Researcher: The target is an arginase family protein from Pseudomonadota: MASNSNKTLRLLFPQWQGGNNAPYFFGAQLLSWLAPETNGPVEEVHVAKPDGQPLQVENGIVARSALLEQLAHAQHLIQKHQPDRMVILGGDCLVDLAPFAYLN

The starting antibody Fv, numbered sequentially along each chain, is: VH: EVQLQESGPSLVKPSQTLSLTCSVTGDPINLNPLSWIRKFPGNKLEYMGYIASGGSTNYHPSLKSRISITRDTSKNQYYLQLNSVTTEDTATYYCARNNYKYWGQGTSVTVSS VL: DIVLTQSPATLSVTPGDSVSLSCRASQSVNIDIHWYQQKSHESPRLLIKYAKYLESGIPSRFSGSGSGTDFTLSINSVETEDFGMYFCQQYDFGNTTFGGGTKLEIK

Co-folded model of the target and the binder:
């Protein structure tokens, strides 16, 4: 793709641990199936599939390590593409942290 | 489950155009691009290019002058066209999807007089 | 242009040995390295994505590590089914490249 002014990154981010709500993982996958076609980059943040086990509390934060790893991966993907706009196909409300920090 | 299958001629003469088809089943949502990769004798893999779900293409710079990737969404088929082939284009050709998780079986193409 | 250099080119081992395969990138690729196995007459099989994440269905004896420029695929206790070619790949829309491969063969 030549010149990237107005580049839109579509980010599949099926995070569920931030809401401690396994269905968020599957809702994000459904959104990816329903989303319209795109010519821009599409990336996925690696998120562990829910396995039915309780999430651990770590230093007062539920699933702290997983959330931090996923945040770092999201930041990397955003920096790699340097988009002007992002569309997040996401699970819980914490998926916006890296996109929000980047766009500021 | 996503299934991919390549088809086309096994023998092409130098200077002709190589045309291959990738038929895709089991993938009703077209979020991920479809990529073409080839494996040379000697087991070297080369990315050739992709076509995005919206129809735009990206080609490896070494092939950009002679490659074309297209699609027919009504048939769920994707096409590779490589012009002006030489014996250096002899390879097994693959299509792949979902960030290279799903690959076709490959089709062997020999370029020879 | 990113160049991926895999070493060694050939690794001869006995089943039961543990091995490490190297992939070095010419510039930093963060964690965007993926590992594939390819046996004769088969398509490549994805083993590890993003340097360390094991694909579903891949045996736990496979693991990956590294970031930046130096990456390692490790096989703990090689089994007879593991012999074949191993490739690393840097995935980037428009600049995707594969390493030259490491052949894992029986000693």
């Amino acid at each position: 793709m030549a010149s990237n002014s107005n580049k839109t990154l579509r980010l599949l981010f099926p995070q569920w641990q931030g809401g401690n709500n396994a269905p968020y993982f599957f809702g994000a996958q459904l959104l990816s199936w329903l989303a319209p076609e795109t010519n821009g980059p599409v990336e996925e943040v690696h998120v562990a599939k829910p396995d039915g086990q309780p999430l651990q509390v770590e230093n007062g934060i539920v699933a702290r390590s997983a959330l931090l790893e996923q945040l770092a991966h999201a930041q990397h993907l955003i920096q790699k593409h340097q988009p002007d706009r992002m569309v997040i196909l996401g699970g819980d409300c914490l998926v916006d942290l890296a996109p929000f920090a980047y766009l500021n | 489950e996503v299934q991919l299958q390549e088809s086309g001629p096994s023998l092409v003469k130098p200077s002709q155009t190589l045309s291959l088809t990738c038929s895709v089943t089991g993938d009703p949502i077209n979020l991920n691009p479809l990529s073409w990769i080839r494996k040379f004798p000697g087991n070297k893999l080369e990315y050739m290019g992709y076509i995005a779900s919206g129809g735009s293409t990206n080609y490896h710079p070494s092939l950009k002058s002679r490659i074309s990737i297209t699609r027919d969404t009504s048939k769920n088929q994707y096409y590779l066209q490589l012009n002006s082939v030489t014996t250096e284009d002899t390879a097994t050709y693959y299509c792949a999807r979902n960030n290279y998780k799903y690959w076709g079986q490959g089709t062997s193409v020999t370029v020879s007089s | 242009d990113i160049v991926l250099t895999q070493s060694p080119a050939t690794l001869s081992v006995t089943p039961g040995d543990s091995v490490s395969l190297s992939c070095r990138a010419s510039q930093s690729v963060n964690i965007d390295i993926h590992w594939y196995q390819q046996k004769s007459h088969e398509s490549p099989r994805l083993l590890i994505k993003y340097a360390k994440y094991l694909e579903s269905g891949i045996p736990s004896r496979f693991s990956g590590s590294g970031s930046g420029t130096d990456f390692t695929l490790s096989i703990n206790s090689v089994e007879t089914e593991d012999f074949g070619m191993y490739f690393c790949q840097q995935y980037d829309f428009g600049n995707t490249t594969f390493g030259g491969g490491t052949k894992l063969e029986i000693k």

Modeller: All structures and binding outcomes here are computed predictions, not assay measurements.

Researcher: What does VL Y50A do?

Modeller: VL Y50, in CDR-L2, rests against target H73. The substitution is predicted to be tolerated, but brings no advantage, so the starting design remains the current lead. Alanine still touches H73, and hydrogen bonds appear from VL N30 to target H76 and from the VL Y91 backbone to target K80. These may offset the loss of the ring.

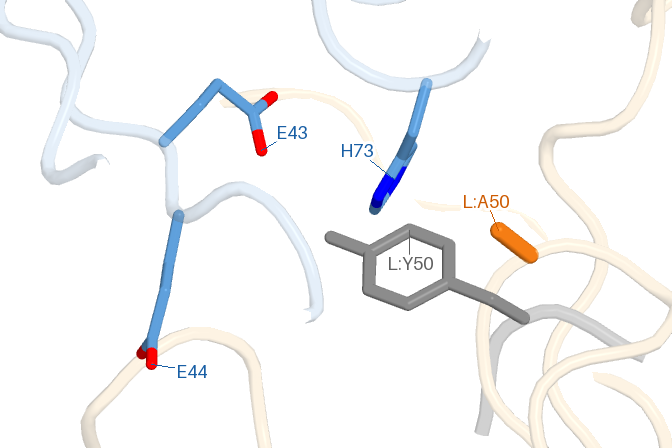
VL Y50A near target E43, E44 and H73, with the old side chain gray, the new one orange and target residues blue. Dashes in these pictures mark polar contacts in a single prediction; the text goes by what most predictions agree on, which may be fewer bonds.

Researcher: And VL N30R, in CDR-L1?

Modeller: The asparagine lies against target H76. The design is about level by the score and is not kept. Arginine preserves that contact and adds a hydrogen bond to target Q79, whose benefit may be cancelled by the cost of ordering a long, flexible side chain.

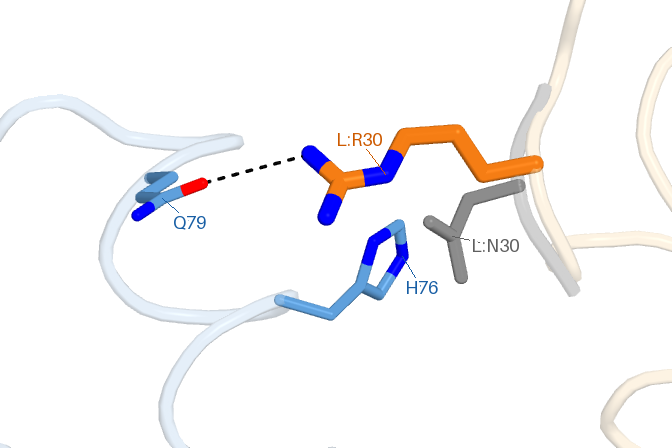
VL N30R with target H76 and Q79.

Researcher: What about VL K52Y?

Modeller: This CDR-L2 lysine only grazes target E69. Replacing it is predicted to be severely damaging, and the antibody can no longer be placed reliably on the target. Lysine may offer a longer-range attraction to the glutamate, or tyrosine may be too bulky, but so faint a contact does not explain so large a loss.

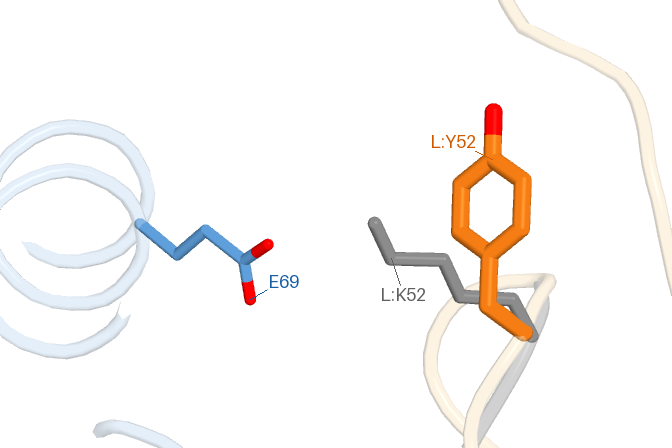
VL K52Y laid onto the earlier design's pose, beside target E69.

Researcher: How does VH I29L fare?

Modeller: VH I29, in CDR-H1, has no lasting contact with the target. The calculation is essentially indifferent, and the current lead stands. Leucine makes no lasting contact either, so this is probably just an exchange of similar hydrophobic groups within the antibody.

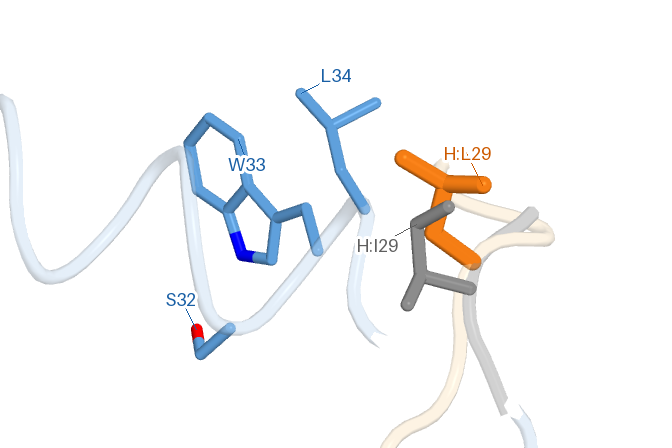
VH I29L with target S32, W33 and L34.

Researcher: What happens with VL N30D?

Modeller: This replaces the asparagine against target H76 with an acid of similar shape. It is strongly disfavored by the calculation, with no dependable binding pose. Since both asparagine and the larger arginine are accepted, negative charge is the likely problem, perhaps because VL D32 already puts an acid by the same histidine.

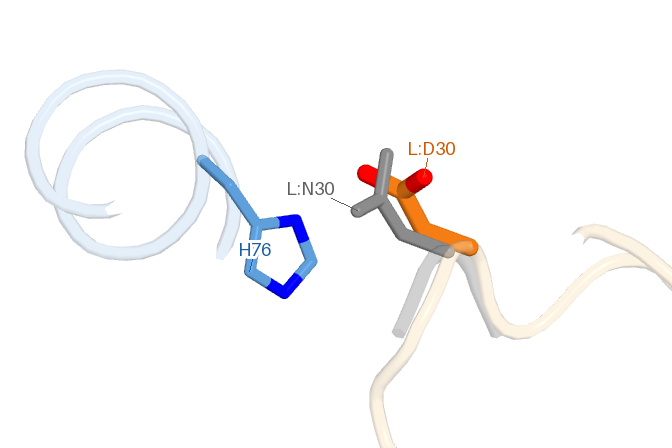
VL N30D superimposed on the earlier design's pose, with target H76.

Researcher: And VL D32G, in the same loop?

Modeller: The aspartate sits against target H76 and K80, hydrogen bonding to the histidine and forming a salt bridge with the lysine. The glycine design is expected to be a much weaker binder, and its placement is uncertain. Glycine has no side chain to supply those interactions and may also loosen the loop.

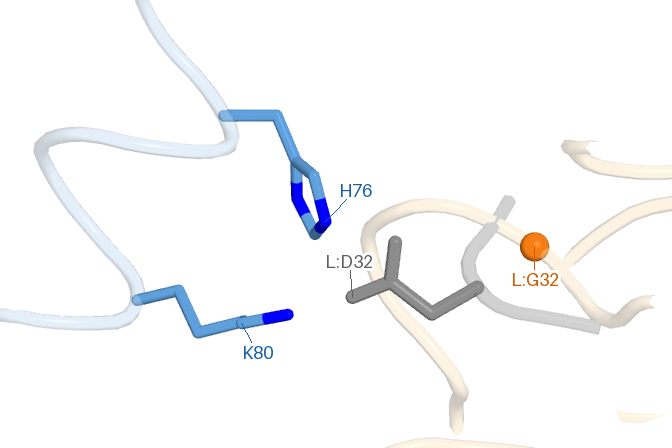
VL D32G laid onto the earlier design's pose, with target H76 and K80.

Researcher: What does VH S53R do in CDR-H2?

Modeller: The serine touches target E37 and hydrogen bonds to the target T38 backbone. Arginine is predicted to be tolerated, without displacing the current lead. It bonds to the target A35 backbone instead, and the pose shifts. The VH G54 backbone trades its hydrogen bond with target T38 for one with E37, while target H73 gains contact with VL N30 and a hydrogen bond with VL D32. Meanwhile, VH P28 leaves target W33 and VH L31 leaves target S32. The gains and losses seem to balance.

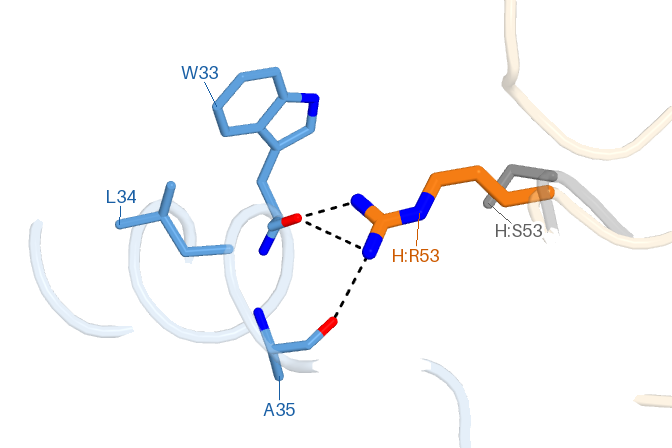
VH S53R with target W33, L34 and A35, the old binder laid onto the new pose.

Researcher: And VH S53A?

Modeller: This removes the hydroxyl from that same serine, beside target E37 and T38. The design is inferior by the score and has no trustworthy pose. Serine and arginine side chains can both donate a hydrogen bond to the target's backbone, and alanine's inability to do so may be the difference.

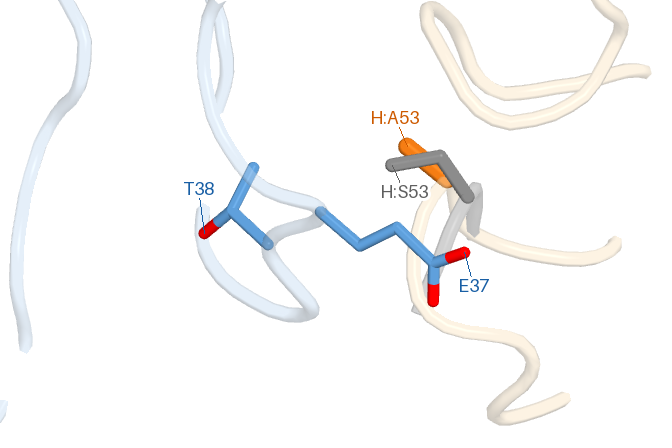
VH S53A with target E37 and T38.

Researcher: How about VL Y53L?

Modeller: This CDR-L2 tyrosine leans on target H46. Leucine is predicted to be highly damaging, leaving no reliable model of the complex. A branched aliphatic group is probably a poor replacement for a flat ring against histidine, and it also lacks the hydroxyl.

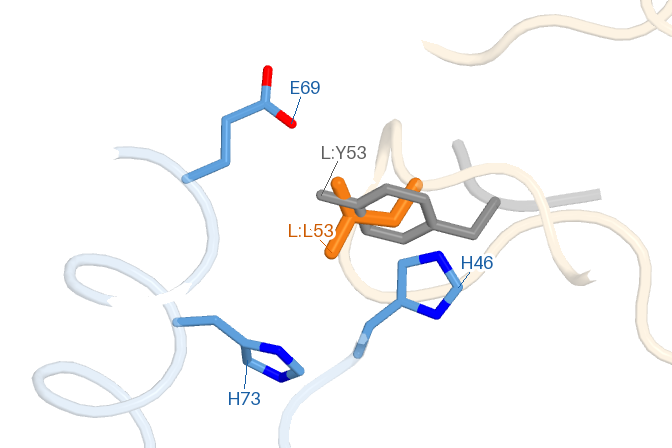
VL Y53L with target H46, E69 and H73.

Researcher: What comes of VH L31M?

Modeller: The leucine, in CDR-H1, nestles against target R10, S32 and V42. Methionine is favored by the calculation, and this design becomes the current lead. It keeps those contacts and also reaches target L89. Its longer, unbranched side chain probably fits further in toward the hydrophobic surface of the target's strands.

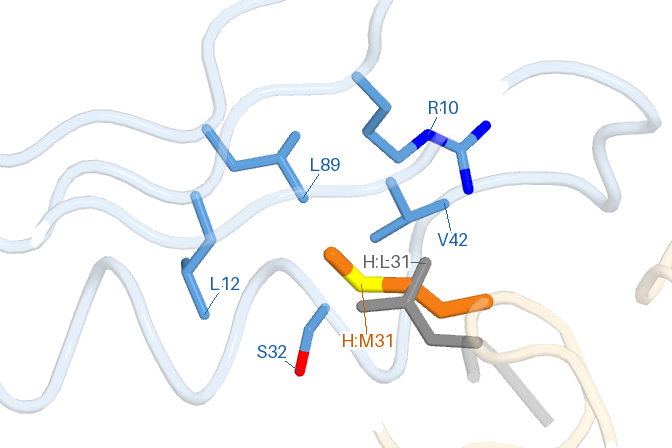
VH L31M with target R10, L12, S32, V42 and L89.

Researcher: What does VL N30D do with that methionine in place?

Modeller: VL N30 still lies against target H76. The design is again far inferior by the score, and no convincing pose emerges. The VH substitution apparently does nothing to relieve the suspected charge problem in CDR-L1.

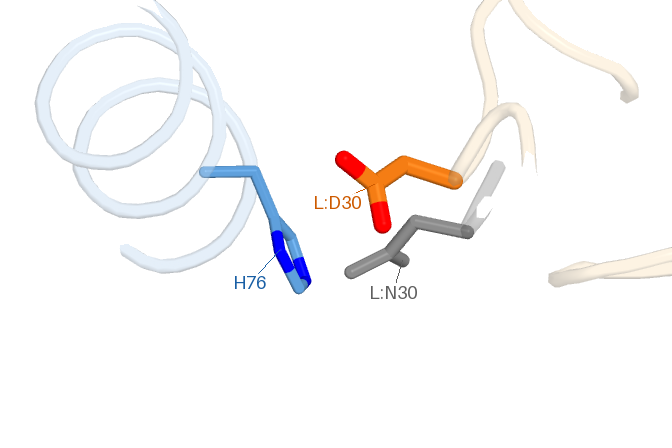
VL N30D beside target H76.

Researcher: And VH G54N?

Modeller: This CDR-H2 glycine forms a backbone-to-backbone hydrogen bond with target T38. The design is expected to be a far weaker binder than the current lead, and its binding geometry is unresolved. Glycine allows close approach and backbone angles that most residues find costly, so a side chain may crowd the target loop or distort the turn.

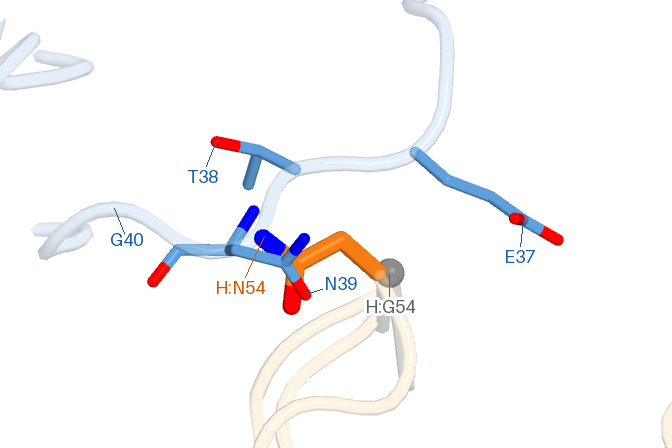
VH G54N overlaid on the earlier design's pose, with target E37, T38, N39 and G40.

Researcher: What about VL F93Y, in CDR-L3?

Modeller: In the current lead, the phenylalanine contacts target G40, P41 and H81. Tyrosine is predicted to be advantageous and is carried forward with VH L31M. The ring stays against P41 and H81, no longer touching G40, and a hydrogen bond forms to the target V42 backbone. The hydroxyl likely adds a polar anchor while preserving most of the aromatic packing.

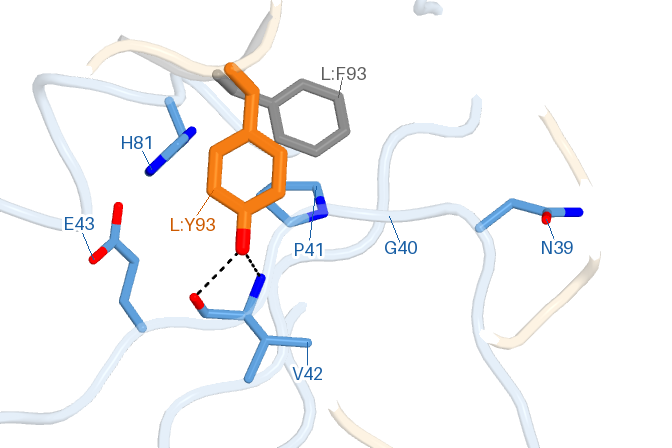
VL F93Y with target N39, G40, P41, V42, E43 and H81.

Researcher: How does VL Y53M compare with that design?

Modeller: The tyrosine now touches target H46, E69 and H73, and hydrogen bonds to E69. Methionine is heavily disfavored by the calculation and yields no credible pose. Together with leucine, it suggests that hydrophobic bulk is insufficient here, though neither substitution separates the value of the ring from that of its hydroxyl.

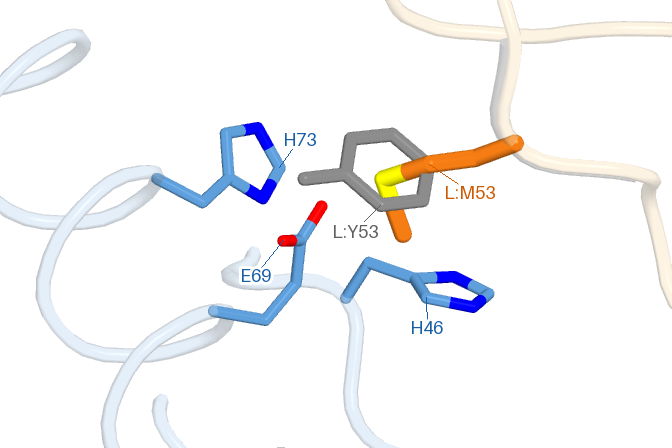
VL Y53M laid onto the earlier design's pose, with target H46, E69 and H73.

Researcher: And VH N32Y?

Modeller: This CDR-H1 asparagine just brushes target V42. The tyrosine design is superior by the score and becomes the current lead. The new ring packs against V42, and VL Y93 now does too, while VH N30 loses contact with target A35. Covering the hydrophobic valine from both chains plausibly outweighs that loss.

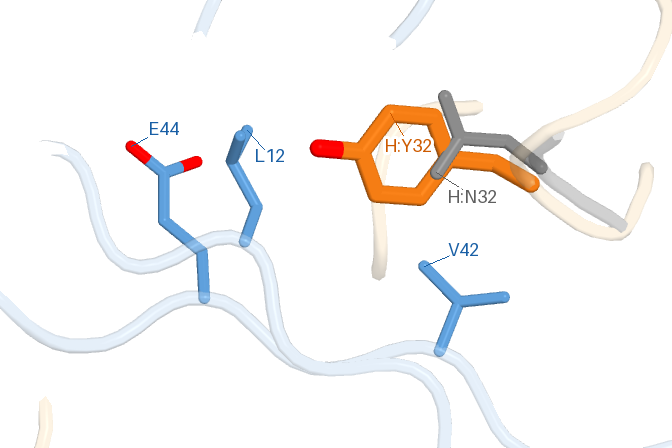
VH N32Y with target L12, V42 and E44.

Researcher: Which design is best overall?

Modeller: The one combining VH L31M+N32Y with VL F93Y: VH: EVQLQESGPSLVKPSQTLSLTCSVTGDPINMYPLSWIRKFPGNKLEYMGYIASGGSTNYHPSLKSRISITRDTSKNQYYLQLNSVTTEDTATYYCARNNYKYWGQGTSVTVSS VL: DIVLTQSPATLSVTPGDSVSLSCRASQSVNIDIHWYQQKSHESPRLLIKYAKYLESGIPSRFSGSGSGTDFTLSINSVETEDFGMYFCQQYDYGNTTFGGGTKLEIK

It is expected to be a much stronger binder than the starting design, although confidence in its modelled interface is only moderate.

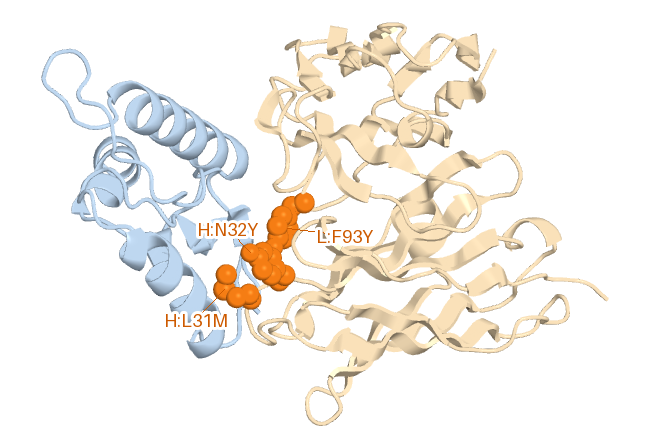
The whole final complex, with the target pale blue, the binder pale orange and the side chains that differ from the start as orange spheres.

Researcher: What does this target want from a binder?

Modeller: The predictions favor fuller packing around target V42. That means a flexible hydrophobic side chain at VH 31 that reaches target L89, a tyrosine at VH 32, and a tyrosine at VL 93 that combines ring packing with a hydrogen bond to the target's backbone.

Along the target loop from E37 to N39, they favor glycine at VH 54 and a hydrogen bond donor at VH 53. VH S56 also bonds to target N39, and VH R71 forms a salt bridge with target E37, though no substitution tests either. On the VL side, they favor aspartate at 32 facing target H76 and K80, tyrosine at 53 against target H46 and H73, and, for less clear reasons, lysine at 52.

There is some latitude for alanine at VL 50, arginine at VL 30 and leucine at VH 29, at least in the starting design. The predictions argue against aspartate at VL 30, glycine at VL 32, tyrosine at VL 52, aliphatic replacements at VL 53, alanine at VH 53 and asparagine at VH 54.